Engineer: What is the target, and where is its site?

Analyst: It is a Fido domain-containing protein. The site is mostly helical, with an acidic patch beside aromatic, aliphatic and polar side chains. All structures and outcomes here are computed, with binding judged by scoring predicted complexes rather than by measurement.

Engineer: The target sequence is: MNIPFLFAGIDRLKSCLDSLRPLPEHTVRTLHEQQVLEWTYHSNAIEGNTLTLKETKVVLEGITIGGKPLREHFEVINHKEAIDYVEAIVQSQDALSEWQIKSIHHLVLKNIDDRNAGQYRQENVVIAGAEHVPPDFIKVPEAMAALMDWYSRSINLHPMECAARLHVDFVGIHPFVDGNGRTSRLLMNFELMRRGFLPVIIPVERRLGYYDALDTAHTRGDYSPFIDLVAGLEQTALERYLRIIQGSKDA

The starting minibinder, 65 residues long, is: NELLEIVDKLHHKMIEGYVMAKDAVKNNSKLSKEEKEKIKKKVFEFFKGIEKSLEKLEKAIRKAQ

How do they meet?

Analyst: The binder's first helix runs past the target's Gln119, His106 and Leu107 toward Glu81 and Asp84. Its second covers the target's Ala88, Ser92 and Trp99. Replacements are always in the binder, and the partners they touch belong to the target. Each round builds on the baseline, the best design so far.

Engineer: The first round is D8Q+E51I. Asp8, in the first helix, hydrogen-bonds to Gln119. Glu51, in the second, bonds to Tyr85 and Ser103 and lies against Trp99 and Gln100. What happens?

Analyst: The score is about level, so the baseline stays. Gln8 still touches Gln119, and Ile51 keeps only Trp99. The lost hydrogen bonds appear dispensable here.

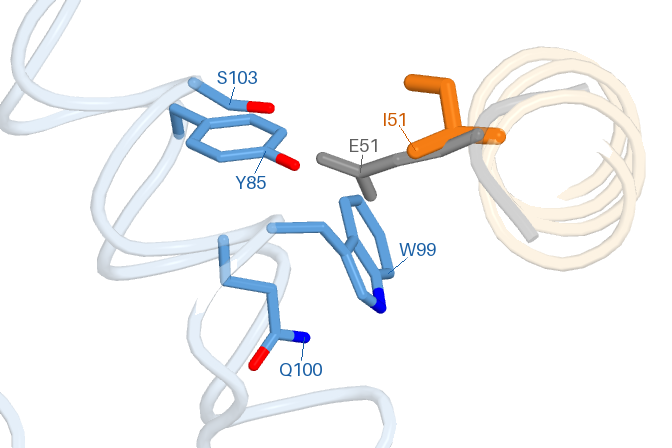
E51I near the target's Tyr85, Trp99, Gln100 and Ser103, with old side chains gray, new ones orange and target residues blue. Throughout, dashed lines are the polar contacts of just the one model drawn; some don't hold up in repeat predictions, and the text doesn't count them.

Engineer: And K33A+L54Y+E55K, all in the second helix? Lys33 pairs with Glu25 but sits near the like-charged Arg29, while Leu54 and Glu55 rest on Trp99.

Analyst: That is inferior by the score and is dropped. Tyr54 and Lys55 keep Trp99, and Lys55 bonds to Ser97, but Ala33 has no steady partner. Losing that salt bridge may contribute.

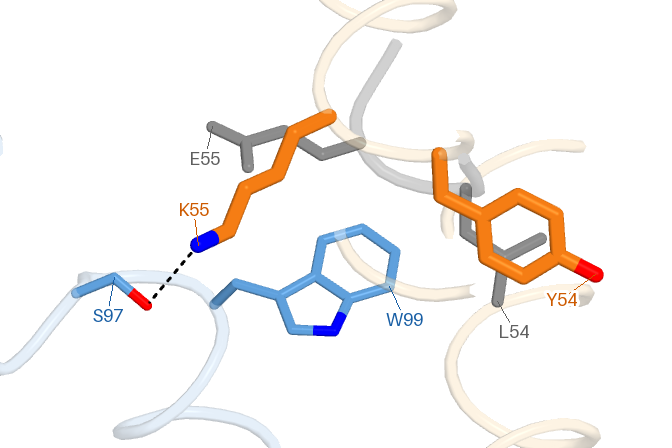
E55K and L54Y beside the target's Ser97 and Trp99.

Engineer: What about D8K+H11Y+K22Q, in the first helix? Asp8 meets Gln119. His11 bonds to Ser103 amid Trp99, Lys102 and His106, and Lys22 forms salt bridges with Glu81 and Asp84.

Analyst: It scores as far inferior, with no reliable placement of the binder. Charge reversal, a bulkier ring and lost salt bridges are all plausible causes.

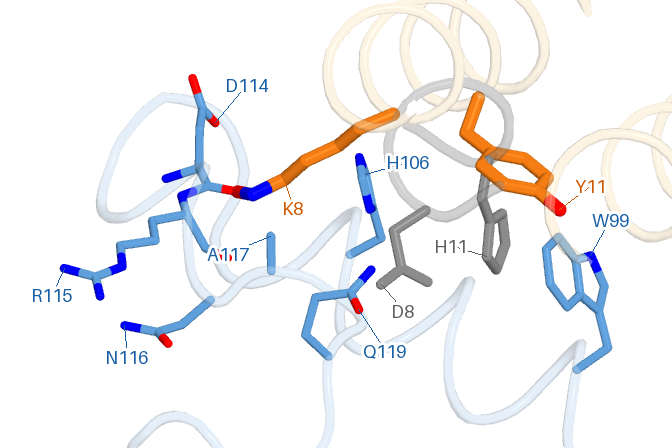
H11Y and D8K with target residues including Trp99, His106 and Gln119.

Engineer: How does D8E+E55Q fare, changing Asp8 on Gln119 and Glu55 on Trp99?

Analyst: It is superior by the score and becomes the baseline. Both keep their partners, though Glu8 lacks the hydrogen bond. The binder's His11 and His12 gain bonds to the backbone of Trp99 and Gly118 respectively, suggesting a subtly better seating.

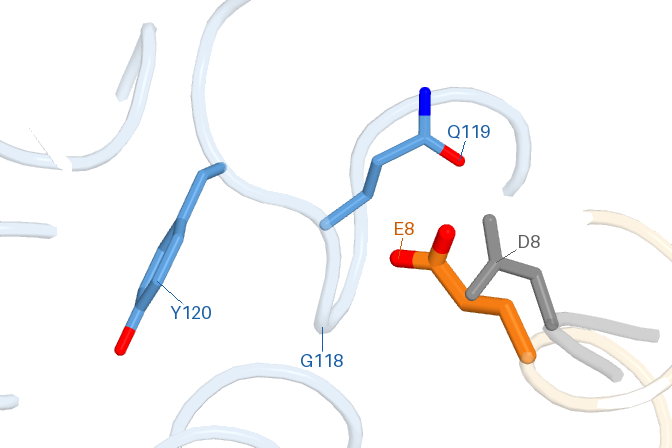
D8E near the target's Gly118, Gln119 and Tyr120.

Engineer: Next is H12F+I15T+E45A. In the first helix, His12 touches His106 and Gly118, and Ile15 contacts Tyr85, Ser103, His106 and Leu107. In the second, Glu45 sits near Asp94.

Analyst: The score rates this superior, and all three carry forward. Phe12 lies against Lys102, His106 and Gly118. Thr15 bonds to Ser103 and keeps Leu107, while Ala45 removes an acid facing an acid. Better packing and less repulsion could both help.

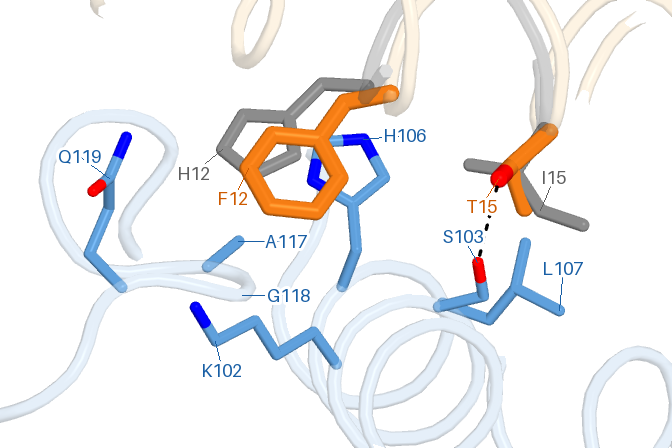
H12F and I15T with target residues including Lys102, Ser103, His106 and Leu107.

Engineer: What of T15G+D23Y+F44Y? Thr15 meets Ser103 and Leu107, and Asp23 is near Glu81. Phe44, in the second helix, nestles against Tyr85, Ala88, Ile89 and Ser92.

Analyst: The result is far inferior, and the model cannot settle on a complex. Glycine removes packing and tends to destabilize helices, while Tyr44 may push a hydroxyl into a largely nonpolar spot.

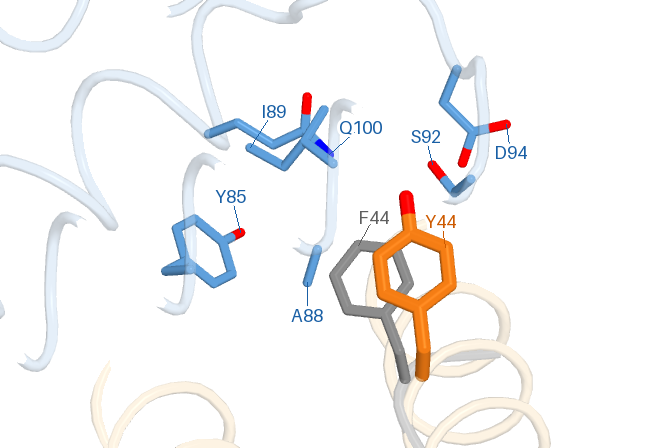
F44Y overlaid on the baseline's pose, near the target's Tyr85, Ala88, Ile89 and Ser92.

Engineer: Then H11K+V19I+Q55D. His11 bonds to Ser103 and the Trp99 backbone, Val19 in the first helix touches Glu81 and Leu107, and Gln55 rests on Trp99.

Analyst: By the score, it is far inferior. Lys11 touches Trp99 without either hydrogen bond, Asp55 loses steady contact, and Ile19 keeps the same partners. A weaker hold around Trp99 and Ser103 is a likely explanation.

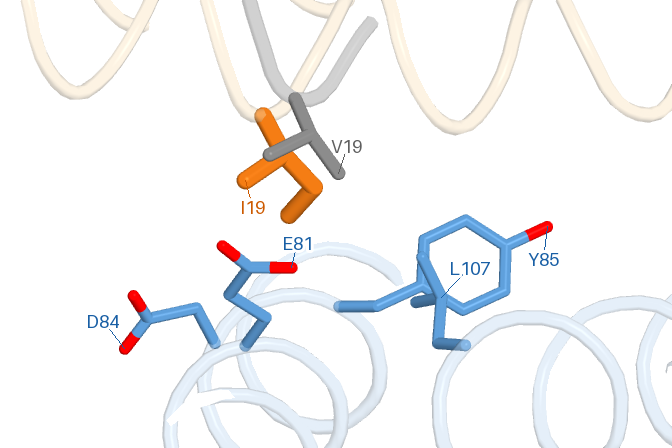
V19I among the target's Glu81, Asp84, Tyr85 and Leu107.

Engineer: And T15K+F44Q, replacing Thr15 on Ser103 and Leu107, and Phe44 on the patch around Ala88?

Analyst: This scores far inferior, with no dependable binding arrangement. Both put long polar side chains at packing positions, where shedding water is probably costly.

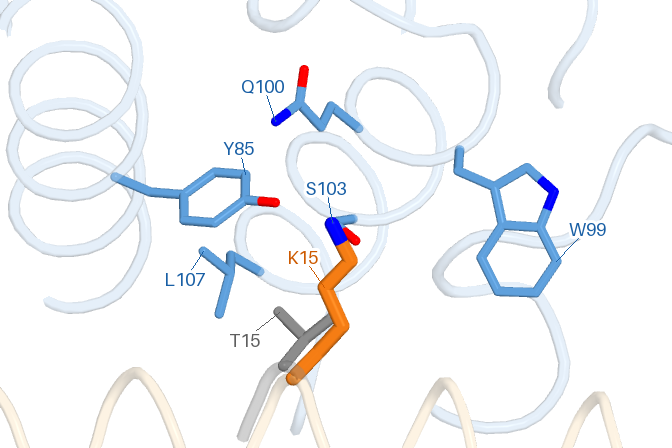
T15K overlaid on the baseline's pose, with target residues including Tyr85, Ser103 and Leu107.

Engineer: What does K48H+Q55Y do in the second helix? Lys48 forms a salt bridge with Asp94, and Gln55 lies on Trp99.

Analyst: The score hardly moves, and the baseline stands. Both new rings touch Trp99, but the salt bridge goes, and the binder's Leu54 and Glu58 leave Trp99. The gains and losses seem to cancel.

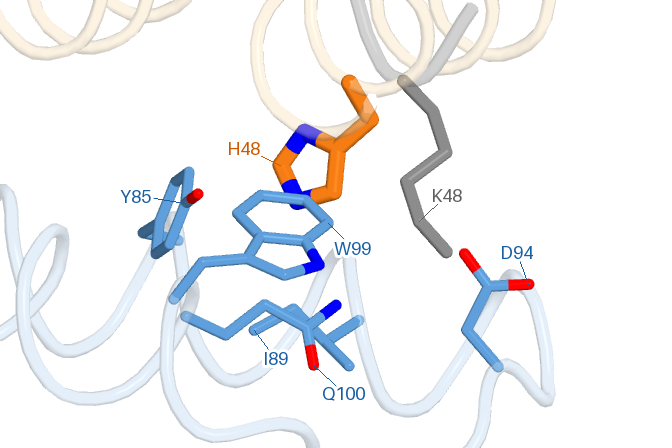
K48H with target residues including Asp94, Trp99 and Gln100.

Engineer: How about E8K+F44Y? Glu8 now bonds to Gln119, and Phe44 still covers the Ala88 patch.

Analyst: It is far inferior by the score, and its placement is uncertain. Lys8 may be repelled by the target's Lys102, or Tyr44 may fit poorly. The pair cannot separate these explanations.

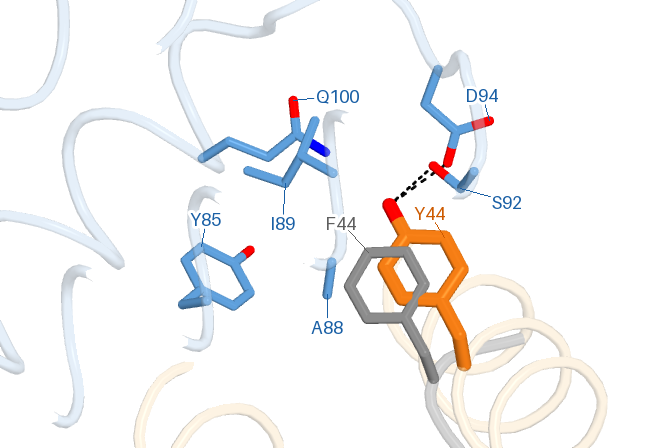
F44Y near the target's Tyr85, Ala88, Ile89 and Ser92.

Engineer: H11T+F12Y+E16Y changes the first helix. His11 holds Trp99 and Ser103, Phe12 meets Lys102, His106 and Gly118, and Glu16 bonds to His106 beside Lys110. The result?

Analyst: Far inferior, with no trustworthy complex. Threonine may be too short to replace histidine's bonds, and the tyrosines may crowd His106.

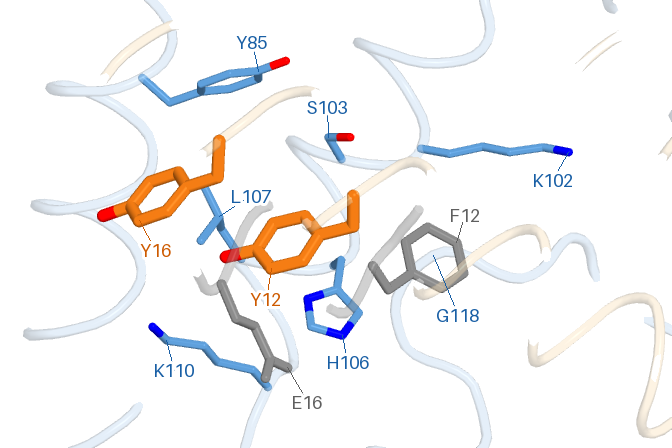
F12Y and E16Y with target residues including Lys102, His106, Lys110 and Gly118.

Engineer: And T15V+E58D? Thr15 bonds to Ser103 and touches Leu107. Glu58, in the second helix, bonds to Trp99.

Analyst: The score is essentially unchanged, so neither is kept. Val15 and Asp58 retain their partners without the hydrogen bonds. Valine has threonine's shape, suggesting that packing matters more than the hydroxyl.

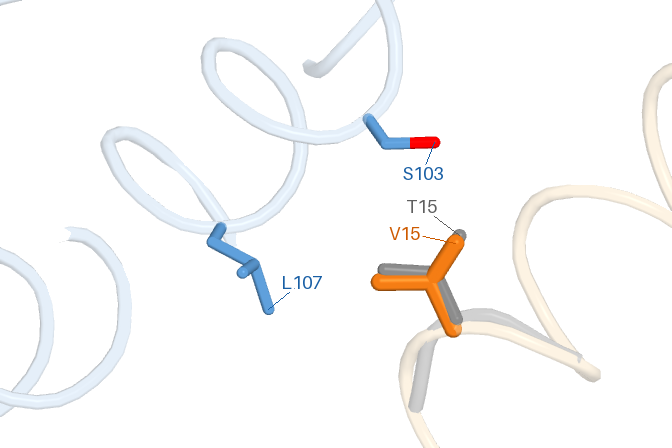
T15V beside the target's Ser103 and Leu107.

Engineer: What about V7W+T15S+Q55L? Val7, in the first helix, only grazes Trp99, Thr15 meets Ser103 and Leu107, and Gln55 rests on Trp99.

Analyst: The score puts it far inferior, and no convincing pose emerges. The large Trp7 could crowd Trp99, while Ser15 lacks a methyl group that may be needed against Leu107.

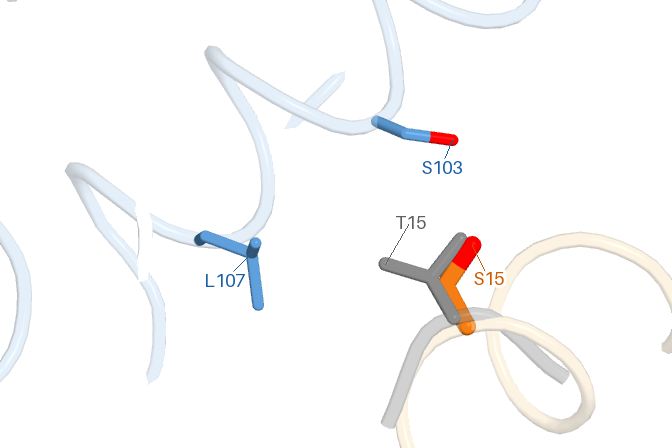
T15S overlaid on the baseline's pose, beside the target's Ser103 and Leu107.

Engineer: Now T15L+K22N+L54E. Thr15 sits on Ser103 and Leu107, Lys22 pairs with Asp84, and Leu54 touches Trp99.

Analyst: It roughly ties on the score, leaving the baseline in place. Leu15 adds Tyr85 and His106, Asn22 just brushes Asp84, and Glu54 keeps Trp99. Extra packing may offset the lost salt bridge.

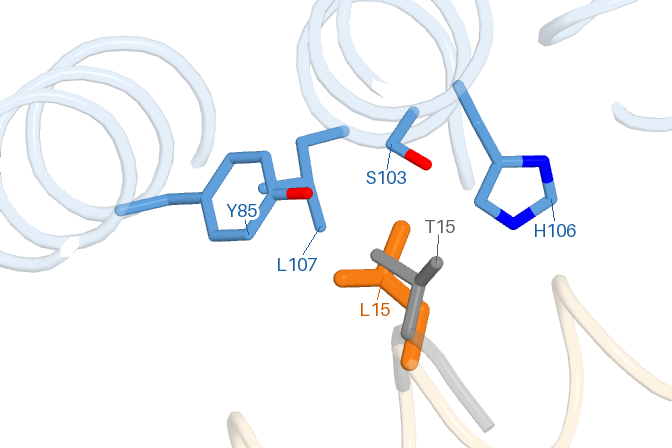
T15L among the target's Tyr85, Ser103, His106 and Leu107.

Engineer: How does E16M+V19A fare? Glu16 bonds to His106 and touches Lys110, while Val19 contacts Glu81 and Leu107.

Analyst: It is far inferior by the score, without a well-defined placement. Methionine gives up the acid's polar interactions, and alanine probably leaves a gap over Leu107.

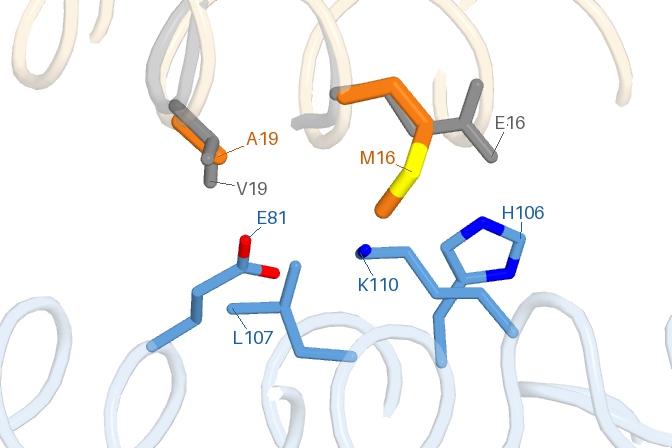
E16M and V19A overlaid on the baseline's pose, near the target's Glu81, His106, Leu107 and Lys110.

Engineer: And H11Q+M14Q+T15V, in the first helix? His11 bonds to Ser103 and the Trp99 backbone, Met14 has no steady partner, and Thr15 meets Ser103 and Leu107.

Analyst: This scores as superior and becomes the baseline. Gln11 bonds to Tyr85, Trp99 and Ser103, Val15 lies against Tyr85 and Leu107, and Gln14 makes no lasting contact. The binder's Glu8 and Lys22 gain salt bridges to Lys102 and Glu87 respectively. Glutamine's flexible amide both donates and accepts hydrogen bonds, which may suit position 11, though no variant isolates it.

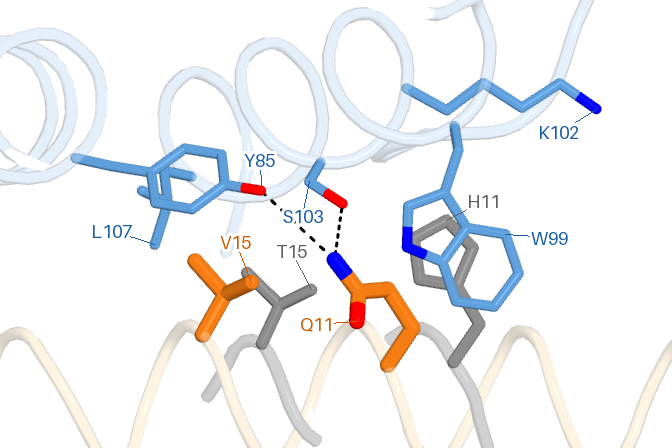
H11Q and T15V with the target's Tyr85, Trp99, Lys102, Ser103 and Leu107.

Engineer: What about Q11Y+E16D+E58R? Gln11 bonds to Tyr85, Trp99 and Ser103, Glu16 meets His106 and Lys110, and Glu58 touches Trp99.

Analyst: That is far inferior by the score. Tyr11 keeps Trp99 but loses the hydrogen bonds, and Arg58 loses steady contact. Asp16 keeps His106 and forms a salt bridge with Lys110, so the other replacements look more suspect.

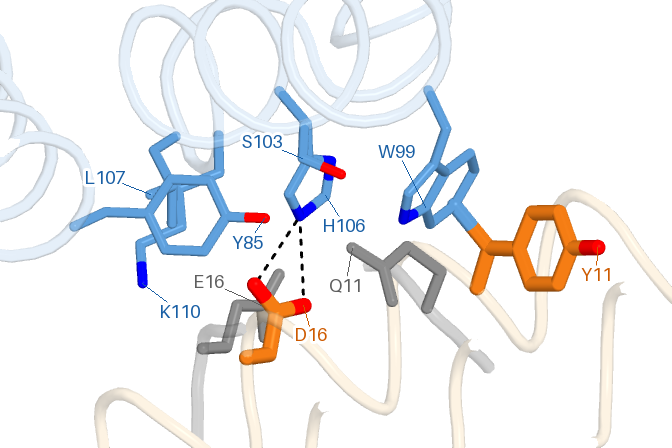
E16D and Q11Y with target residues including Tyr85, Trp99, His106 and Lys110.

Engineer: And E8K+V19I+K22M? Glu8 engages Lys102 and Gln119, Val19 touches Glu81 and Leu107, and Lys22 pairs with Asp84 and Glu87.

Analyst: The score ranks it far inferior. Lys8 keeps Gln119 and Ile19 keeps its partners, but Met22 has none. Losing salt bridges at both ends of this stretch probably hurts, although the larger Ile19 cannot be cleared.

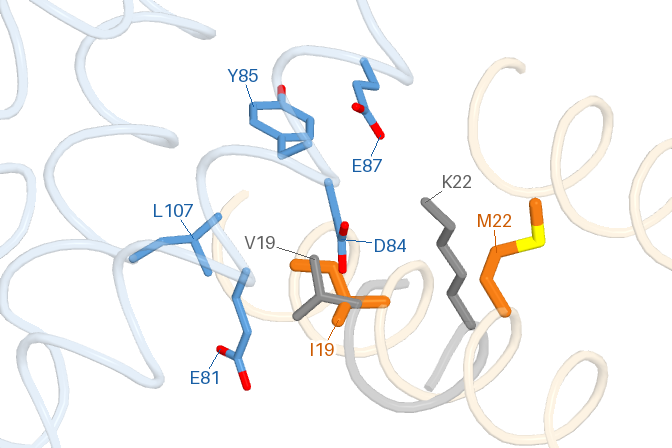
V19I and K22M with target residues including Glu81, Asp84, Glu87 and Leu107.

Engineer: Which design is best overall?

Analyst: The one carrying D8E+H11Q+H12F+M14Q+I15V+E45A+E55Q. It is far superior to the start by the score, and its predicted interface is confident.

Its sequence is: NELLEIVEKLQFKQVEGYVMAKDAVKNNSKLSKEEKEKIKKKVFAFFKGIEKSLQKLEKAIRKAQ

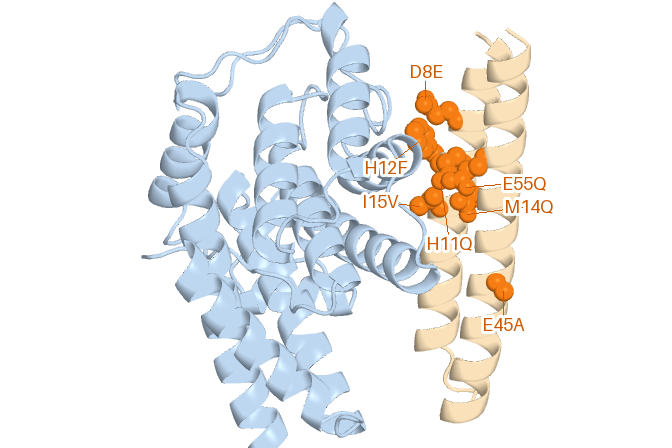
The whole final complex, with the target pale blue, the binder pale orange and side chains that differ from the start as orange spheres.

Engineer: What does this target want from a binder?

Analyst: Replacements came in groups, so single-position preferences are inferences. In the binder's first helix, the predictions favor glutamine at 11, bonding to Tyr85, Trp99 and Ser103, and phenylalanine at 12, against His106. They favor valines at 15 and 19 over Leu107, with threonine or leucine also tolerated at 15. Polar partners complete the face: Glu8 for Lys102 and Gln119, Glu16 for His106, and Lys22 for Asp84 and Glu87.

In the second helix, they favor Phe44 against Ala88 and Ser92, and no acid at 45 near Asp94. Positions 54, 55 and 58 line Trp99 and accept some variety.

The predictions disfavor designs with lysine at 8; tyrosine, lysine or threonine at 11; glycine, serine or lysine at 15; alanine or isoleucine at 19; and tyrosine or glutamine at 44.